The target is Immunity protein 35 of a polymorphic toxin system from Actinomycetes.

Target sequence: MVSPSNQRCDDLTTLELDDLLNEMRGRHWAFHYFGLRDDPKAIGAVYDWSTCADVVILRDEDDATAFRVPTFPDTDVFAPEMVSWQYHAAAIWTLRAVLTLPRPGAPGAPIGLLAPAEKCTVPQDWRRPMTVHP

Starting minibinder sequence: MRRRLTPEDEALIRRIRRQLGEYFDLLDRAPRSGDPAVSNEALIQAVHTFFAYKRERRLLRRAAQ

Folding the sequences together gives this model.
């Protein structure tokens, strides 16, 4: 028999995640995936503010990272060199944090630069592999 | 708690992975306007299916040890 608290927690987490994902789509976040078909690694999401981007990397339900990265024409947002804000937690908390982050230039928006944590980078071997054959 | 991996467990993870690949293909086509296969529901299901895959992988690793 499944305990009521376990079943209820799973149901609430599912509803909250759906709400957060719907919010991201309503804001027009772009979604990507990383890894091989037989070894998927992460789902990424990006919101482009013009001079910076907000990025989320979902590796697992308890392992996600979000950050804000200044952007230039050739910036790889999934391998940032500097970030103005970063946050690592479970997926729901990470999504809540980035979706409540003030827009660039607004009061309370992050204004400094930080060295990105390792988890802000999508490893190169998770990216689309080079076509060797074909 | 599962005691040992079965052929059914392995078949389940392969099916989840195949379904996830289908959602990933839809996401790669997301910039095309008017494509009805790219929907909020498809995105939500891609994320849920990905997390289910990760849960099953953890269960398989634990059962194998």

Every structure and binding change here comes from a computational model, and none has been measured.

## Candidate 1: L27Q and R55N

Honestly, the L27Q/R55N mutant looks like a wash in the predictions, so the starting design remains the parent, the best design so far. Binder L27 only grazes target F31, while glutamine hydrogen bonds to its backbone. R55N gives up a salt bridge to target E61. Elsewhere, binder L20 and Y53 gain contacts with target Y33 and D39, respectively, so gains and losses may cancel.

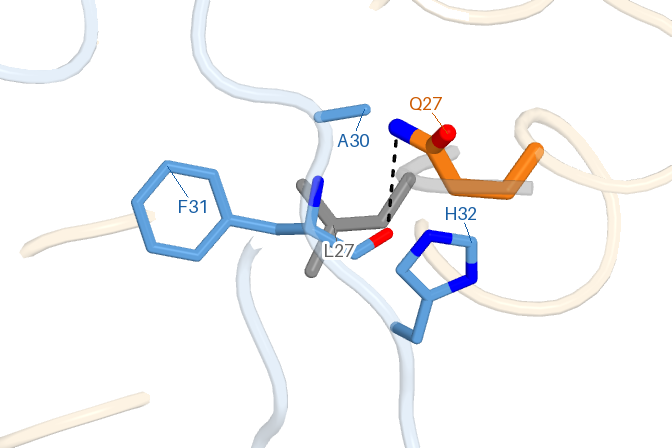
L27Q near target A30, F31 and H32, with the old side chain gray, the new one orange and target residues blue. Throughout, dashed lines are the polar contacts of just the one model drawn; the description keeps to bonds found in a majority of the models.

## Candidate 2: R58N

The binder with R58N is a predicted match for the parent. R58, on the binder's second helix, forms salt bridges with target D60 and E61, whereas the shorter, neutral asparagine hardly reaches D60. Those charge pairs apparently add little.

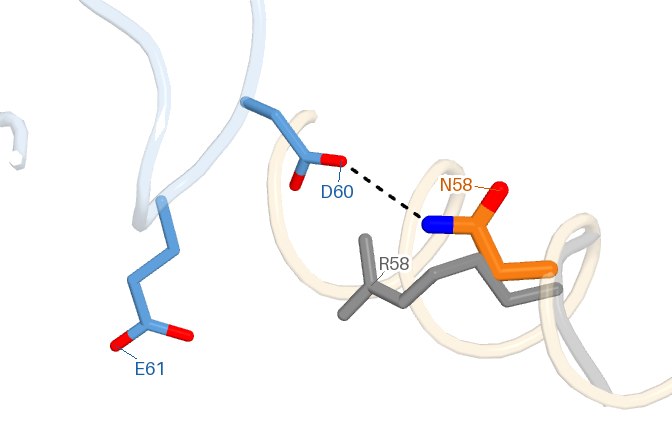
R58N beside target D60 and E61.

## Candidate 3: F51R

Set against the parent, the F51R variant is predicted to be a far weaker binder. F51, on the second helix, nestles among target L17, L58, D60, E61 and A91. The arginine variant cannot be placed reliably, so its contacts are unknown. The site probably needs a hydrophobic group despite the nearby acids.

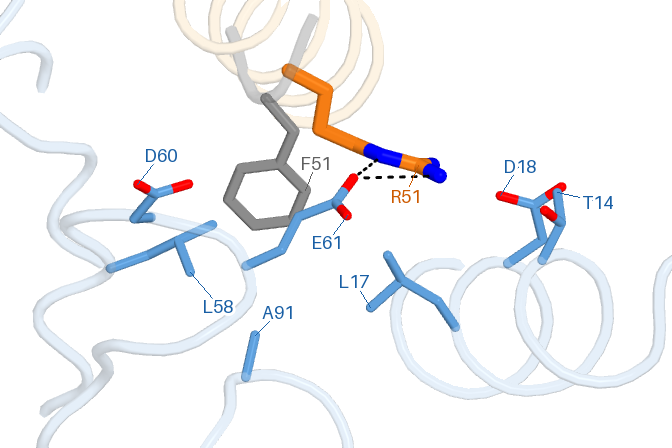
F51R among target T14, L17, D18, L58, D60, E61 and A91.

## Candidate 4: D28W

Introducing D28W leaves predicted affinity essentially unchanged. On the binder's first helix, D28 brushes target Y33 and R128, while tryptophan rests against M130 and T131. Reaching this new surface brings no evident reward.

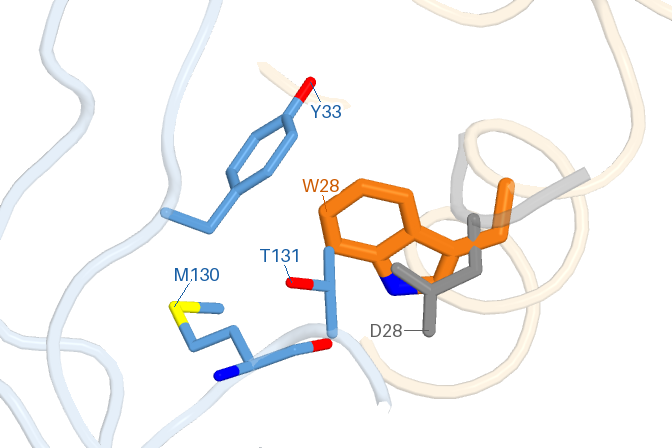
D28W with target Y33, M130 and T131.

## Candidate 5: G21N

Judged against the parent, the G21N variant's predicted hold is firmer. In the first helix, glycine hydrogen bonds to target R37 through its own backbone. Asparagine bonds to the backbone of R37 and also packs against that residue, while binder L27 settles onto target Y33. The closer fit plausibly explains the gain, and this candidate becomes the parent.

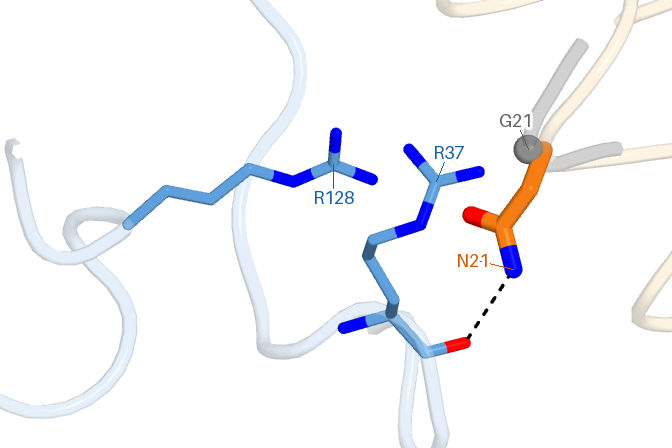
G21N near target R37 and R128.

## Candidate 6: D25W

The D25W mutant looks like a step backward in the model. Binder D25, a helical turn from N21, forms a salt bridge with target R37, and tryptophan finds no lasting contact in exchange. This particular charge pair seems worth keeping.

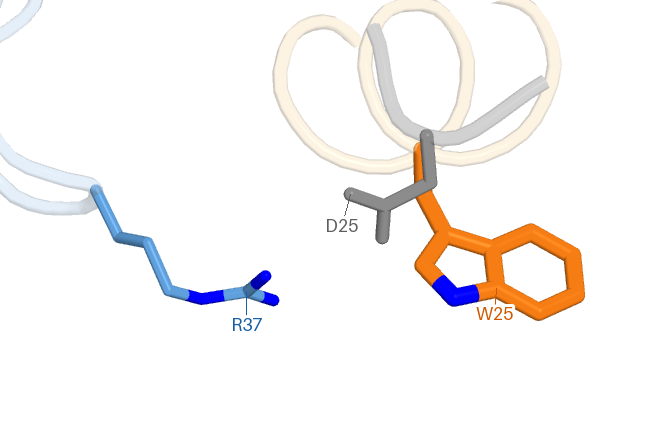
D25W beside target R37.

## Candidate 7: K54S

With K54S, the binder is a comparable predicted hit to the parent. Lysine hydrogen bonds to the backbone of target K41 and leans on D60; serine keeps only the D60 contact. Binder R57 may compensate by bonding to the backbone of target P40, though it also approaches the like-charged K41.

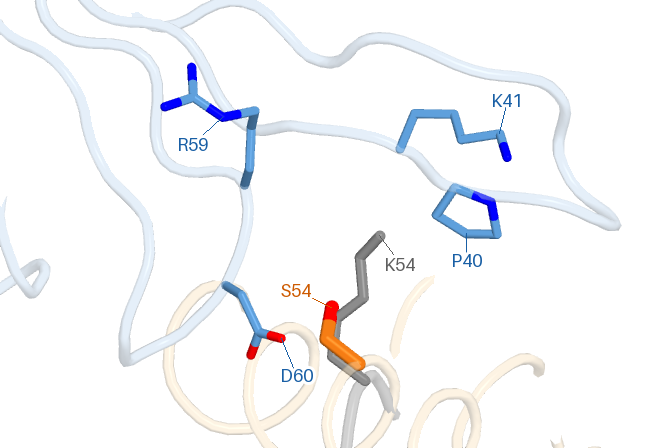
K54S with target P40, K41, R59 and D60.

## Candidate 8: Y53L and K54H

The Y53L/K54H variant, set against the parent, is computed to be an equivalent binder. Leucine preserves the tyrosine's packing against target P40, while histidine trades the lysine's K41 and D60 contacts for a hydrogen bond to the P40 backbone. Binder R57 gains a bond to the backbone of target D38, and binder R17 loses touch with P40. This stretch of the second helix appears adaptable.

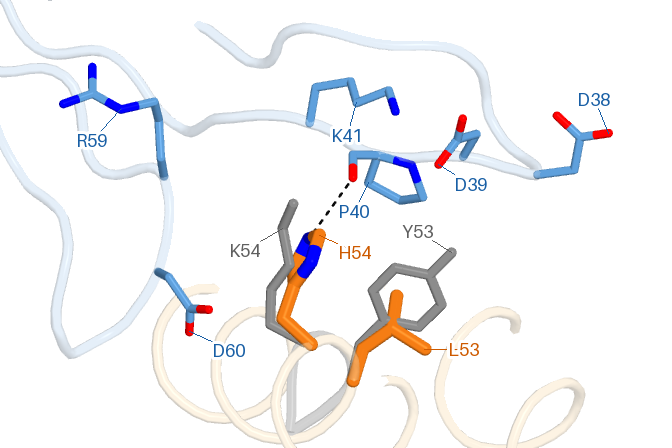
Y53L and K54H near target D38, D39, P40, K41, R59 and D60.

## Candidate 9: L27M

Putting L27M into the binder leaves its modelled affinity about where it was. The parent's leucine lies against target Y33, whereas methionine merely skims F31. That Y33 contact looks dispensable.

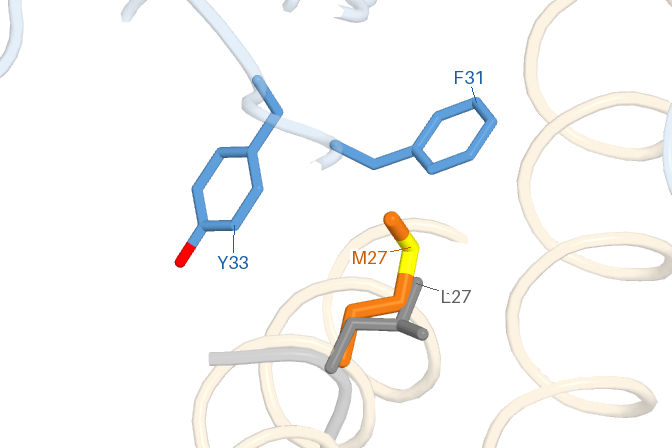
L27M with target F31 and Y33.

## Candidate 10: L27R

Compared with the parent, the L27R variant has a looser predicted hold. Arginine leaves target Y33 and hydrogen bonds to the backbone of F31. Contacts alone don't explain the drop: methionine also leaves Y33, and the glutamine in candidate 1 makes the same bond, yet neither candidate suffers. Positive charge may be unwelcome beside this aromatic patch.

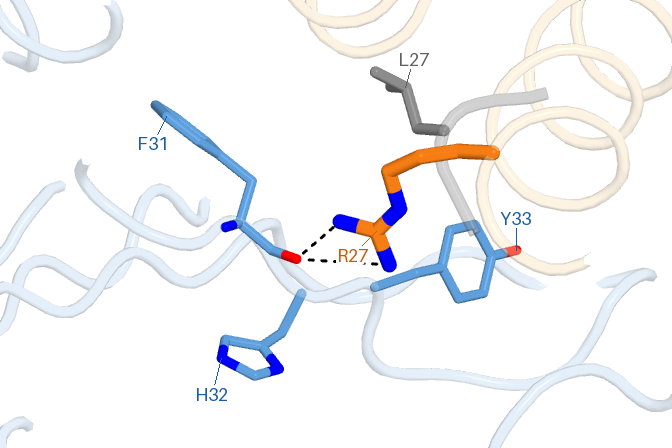
L27R beside target F31, H32 and Y33.

## Candidate 11: R17L and I44R

Honestly, the R17L/I44R mutant looks like an improvement in the predictions. On the first helix, leucine keeps the arginine's packing against target D38 and P40 but drops its hydrogen bond to the D38 backbone. On the second, R44 retains the isoleucine's contacts with target D18 and L21 and adds packing and a hydrogen bond at N22. Arginine's long stem and polar tip seem suited to that mixed surface, but either substitution could be responsible. Both carry forward into the new parent.

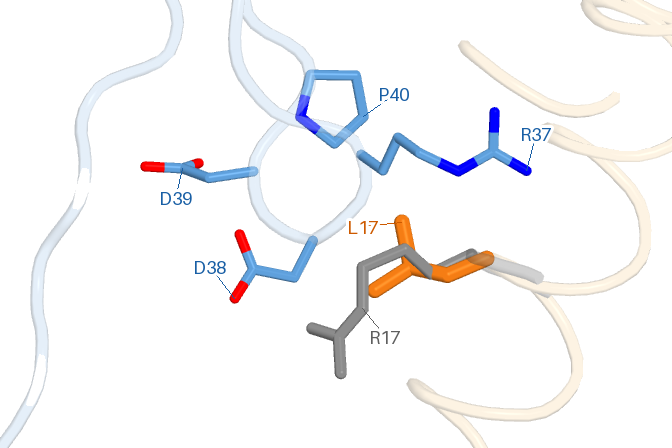
R17L near target R37, D38, D39 and P40.

## Candidate 12: L17Y and R44H

The binder with L17Y and R44H is a weaker predicted hit than the parent. Tyrosine loses the leucine's packing against target D38 and P40, while histidine still touches D18 and L21 and bonds to N22. Binder N21 and D25 both let go of target R37, although binder K54 and R57 gain polar contacts. Disengagement of the first helix is a plausible cause, but neither substitution is tested alone.

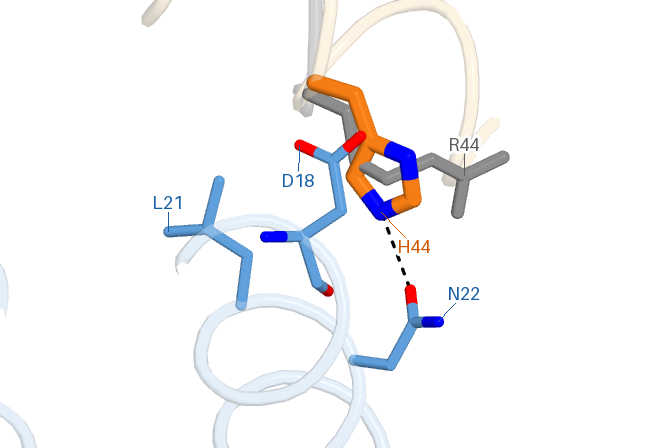
R44H with target D18, L21 and N22.

## Candidate 13: A37L

Next to the parent, the A37L variant is expected to bind about equally well. Neither alanine nor leucine keeps in contact with the target from this second-helix position, so the added bulk presumably has nothing to grip.

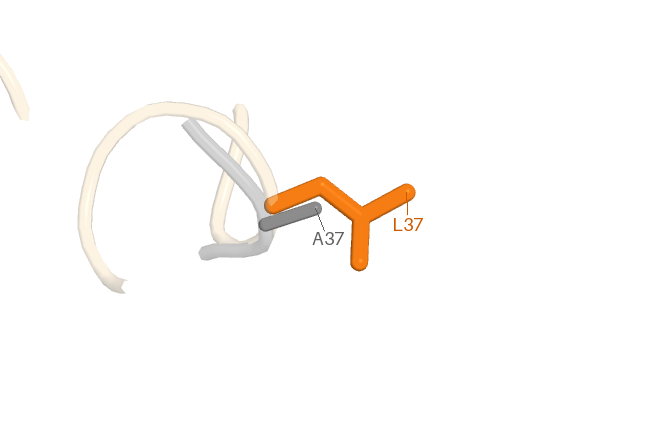
A37L, with no target residue close enough to draw.

## Candidate 14: H48Q

Introducing H48Q makes no real difference to computed affinity. Histidine and glutamine both hydrogen bond to target D18, which suggests that the ring is optional when another polar group can do the job.

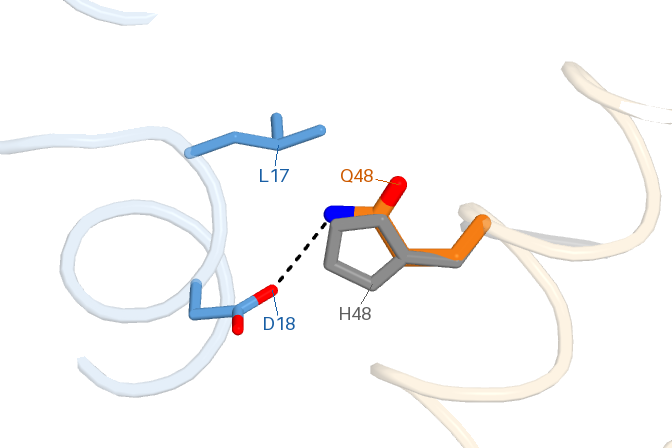
H48Q beside target L17 and D18.

## Candidate 15: F24W

Judged against the parent, the F24W variant's modelled grip is firmer. From the first helix, phenylalanine contacts Y33 and I43 on the target's strands. Tryptophan keeps both and extends to F31 and H32, so its larger ring probably covers this surface better. Binder L20 also gains packing with target Y33, and binder L43 with target L21. F24W joins the parent.

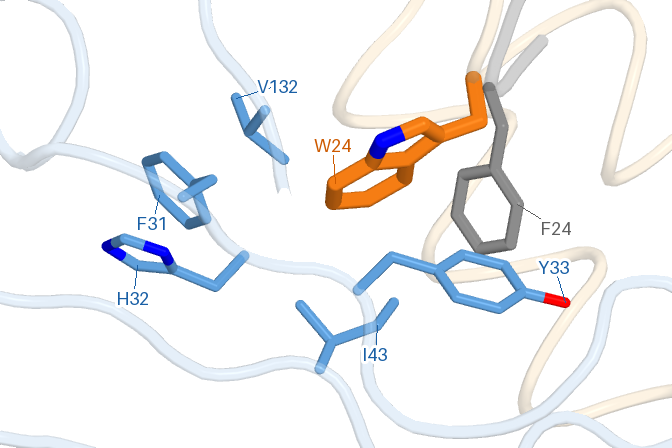
F24W among target F31, H32, Y33, I43 and V132.

## Candidate 16: N40P

The N40P mutant looks like a step backward in predicted binding. Proline sits against target R25 just as asparagine does, but binder W24 loses target F31 and H32, and binder L20 loses target Y33. Proline's constrained backbone may shift the second helix and, through it, the first.

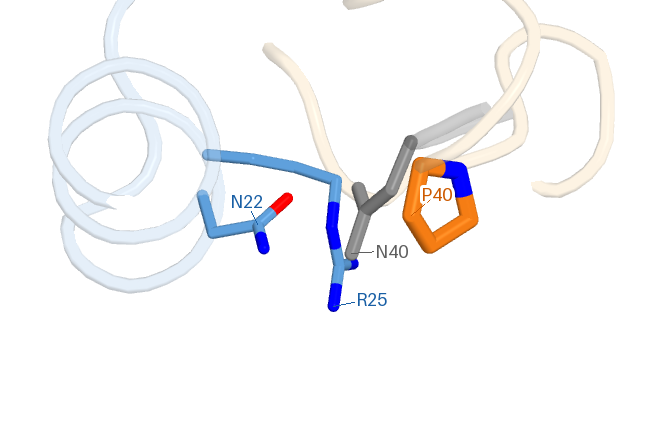
N40P near target N22 and R25.

## Candidate 17: F50S

The binder with F50S comes out comparable to the parent in the model. Phenylalanine touches target P40, K41, A42, I43 and R59, while serine scarcely reaches I43. New contacts from binder V47 to target L58, and from binder K54 to target K41 and R59, may make up the difference. A well-connected residue can still be replaceable.

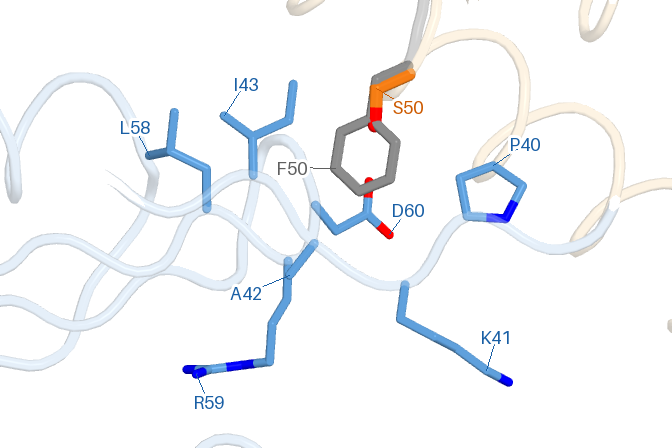
F50S with target P40, K41, A42, I43, L58, R59 and D60.

## Candidate 18: S39Q

Set against the parent, the S39Q variant is predicted to be an equivalent binder. Serine hydrogen bonds to target R25, and the longer glutamine only brushes it. That bond seems to contribute little, and the parent stays.

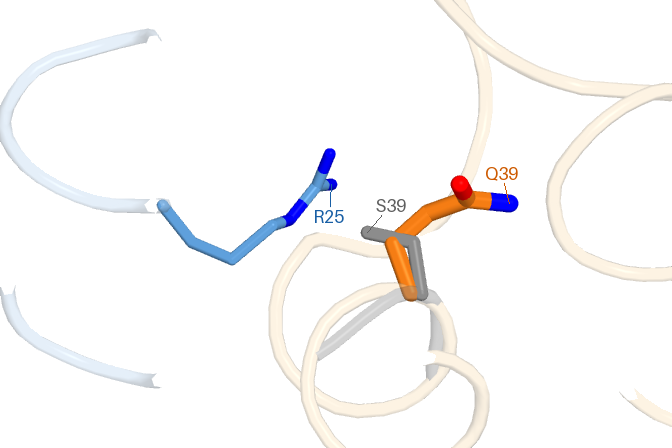
S39Q beside target R25.

## What this target wants

The best design overall carries R17L, G21N, F24W and I44R. It is predicted to bind far better than the starting design, with a confidently modelled interface.

Final sequence: MRRRLTPEDEALIRRILRQLNEYWDLLDRAPRSGDPAVSNEALRQAVHTFFAYKRERRLLRRAAQ

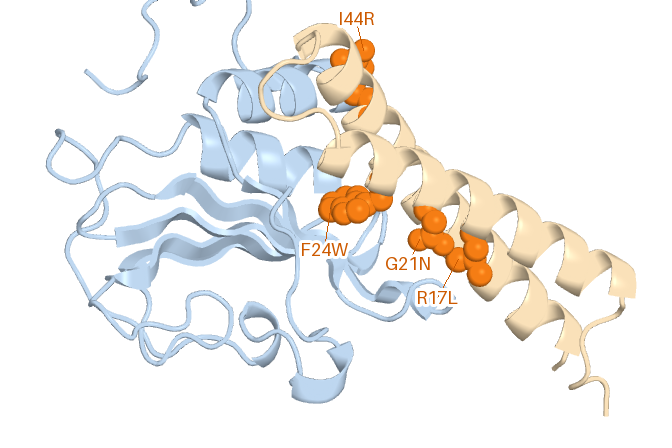
The final complex, with the target pale blue, the binder pale orange and side chains that differ from the start as orange spheres.

The predictions favor two aromatic anchors on the binder: tryptophan at 24, spread across target F31, H32, Y33 and I43, and phenylalanine at 51, against target L17, L58 and A91. They also favor engaging the target's loop residue R37 with asparagine at binder position 21 and aspartate at 25. Binder L17 and R44 are favored as a pair, the leucine against target D38 and P40 and the arginine reaching target N22.

The model is tolerant of the substitutions tried at binder positions 28, 37, 39, 48, 50, 53, 54, 55 and 58, even where they remove salt bridges or broad packing. It argues against arginine at 51 or 27, tryptophan at 25, proline at 40, and tyrosine at 17 combined with histidine at 44.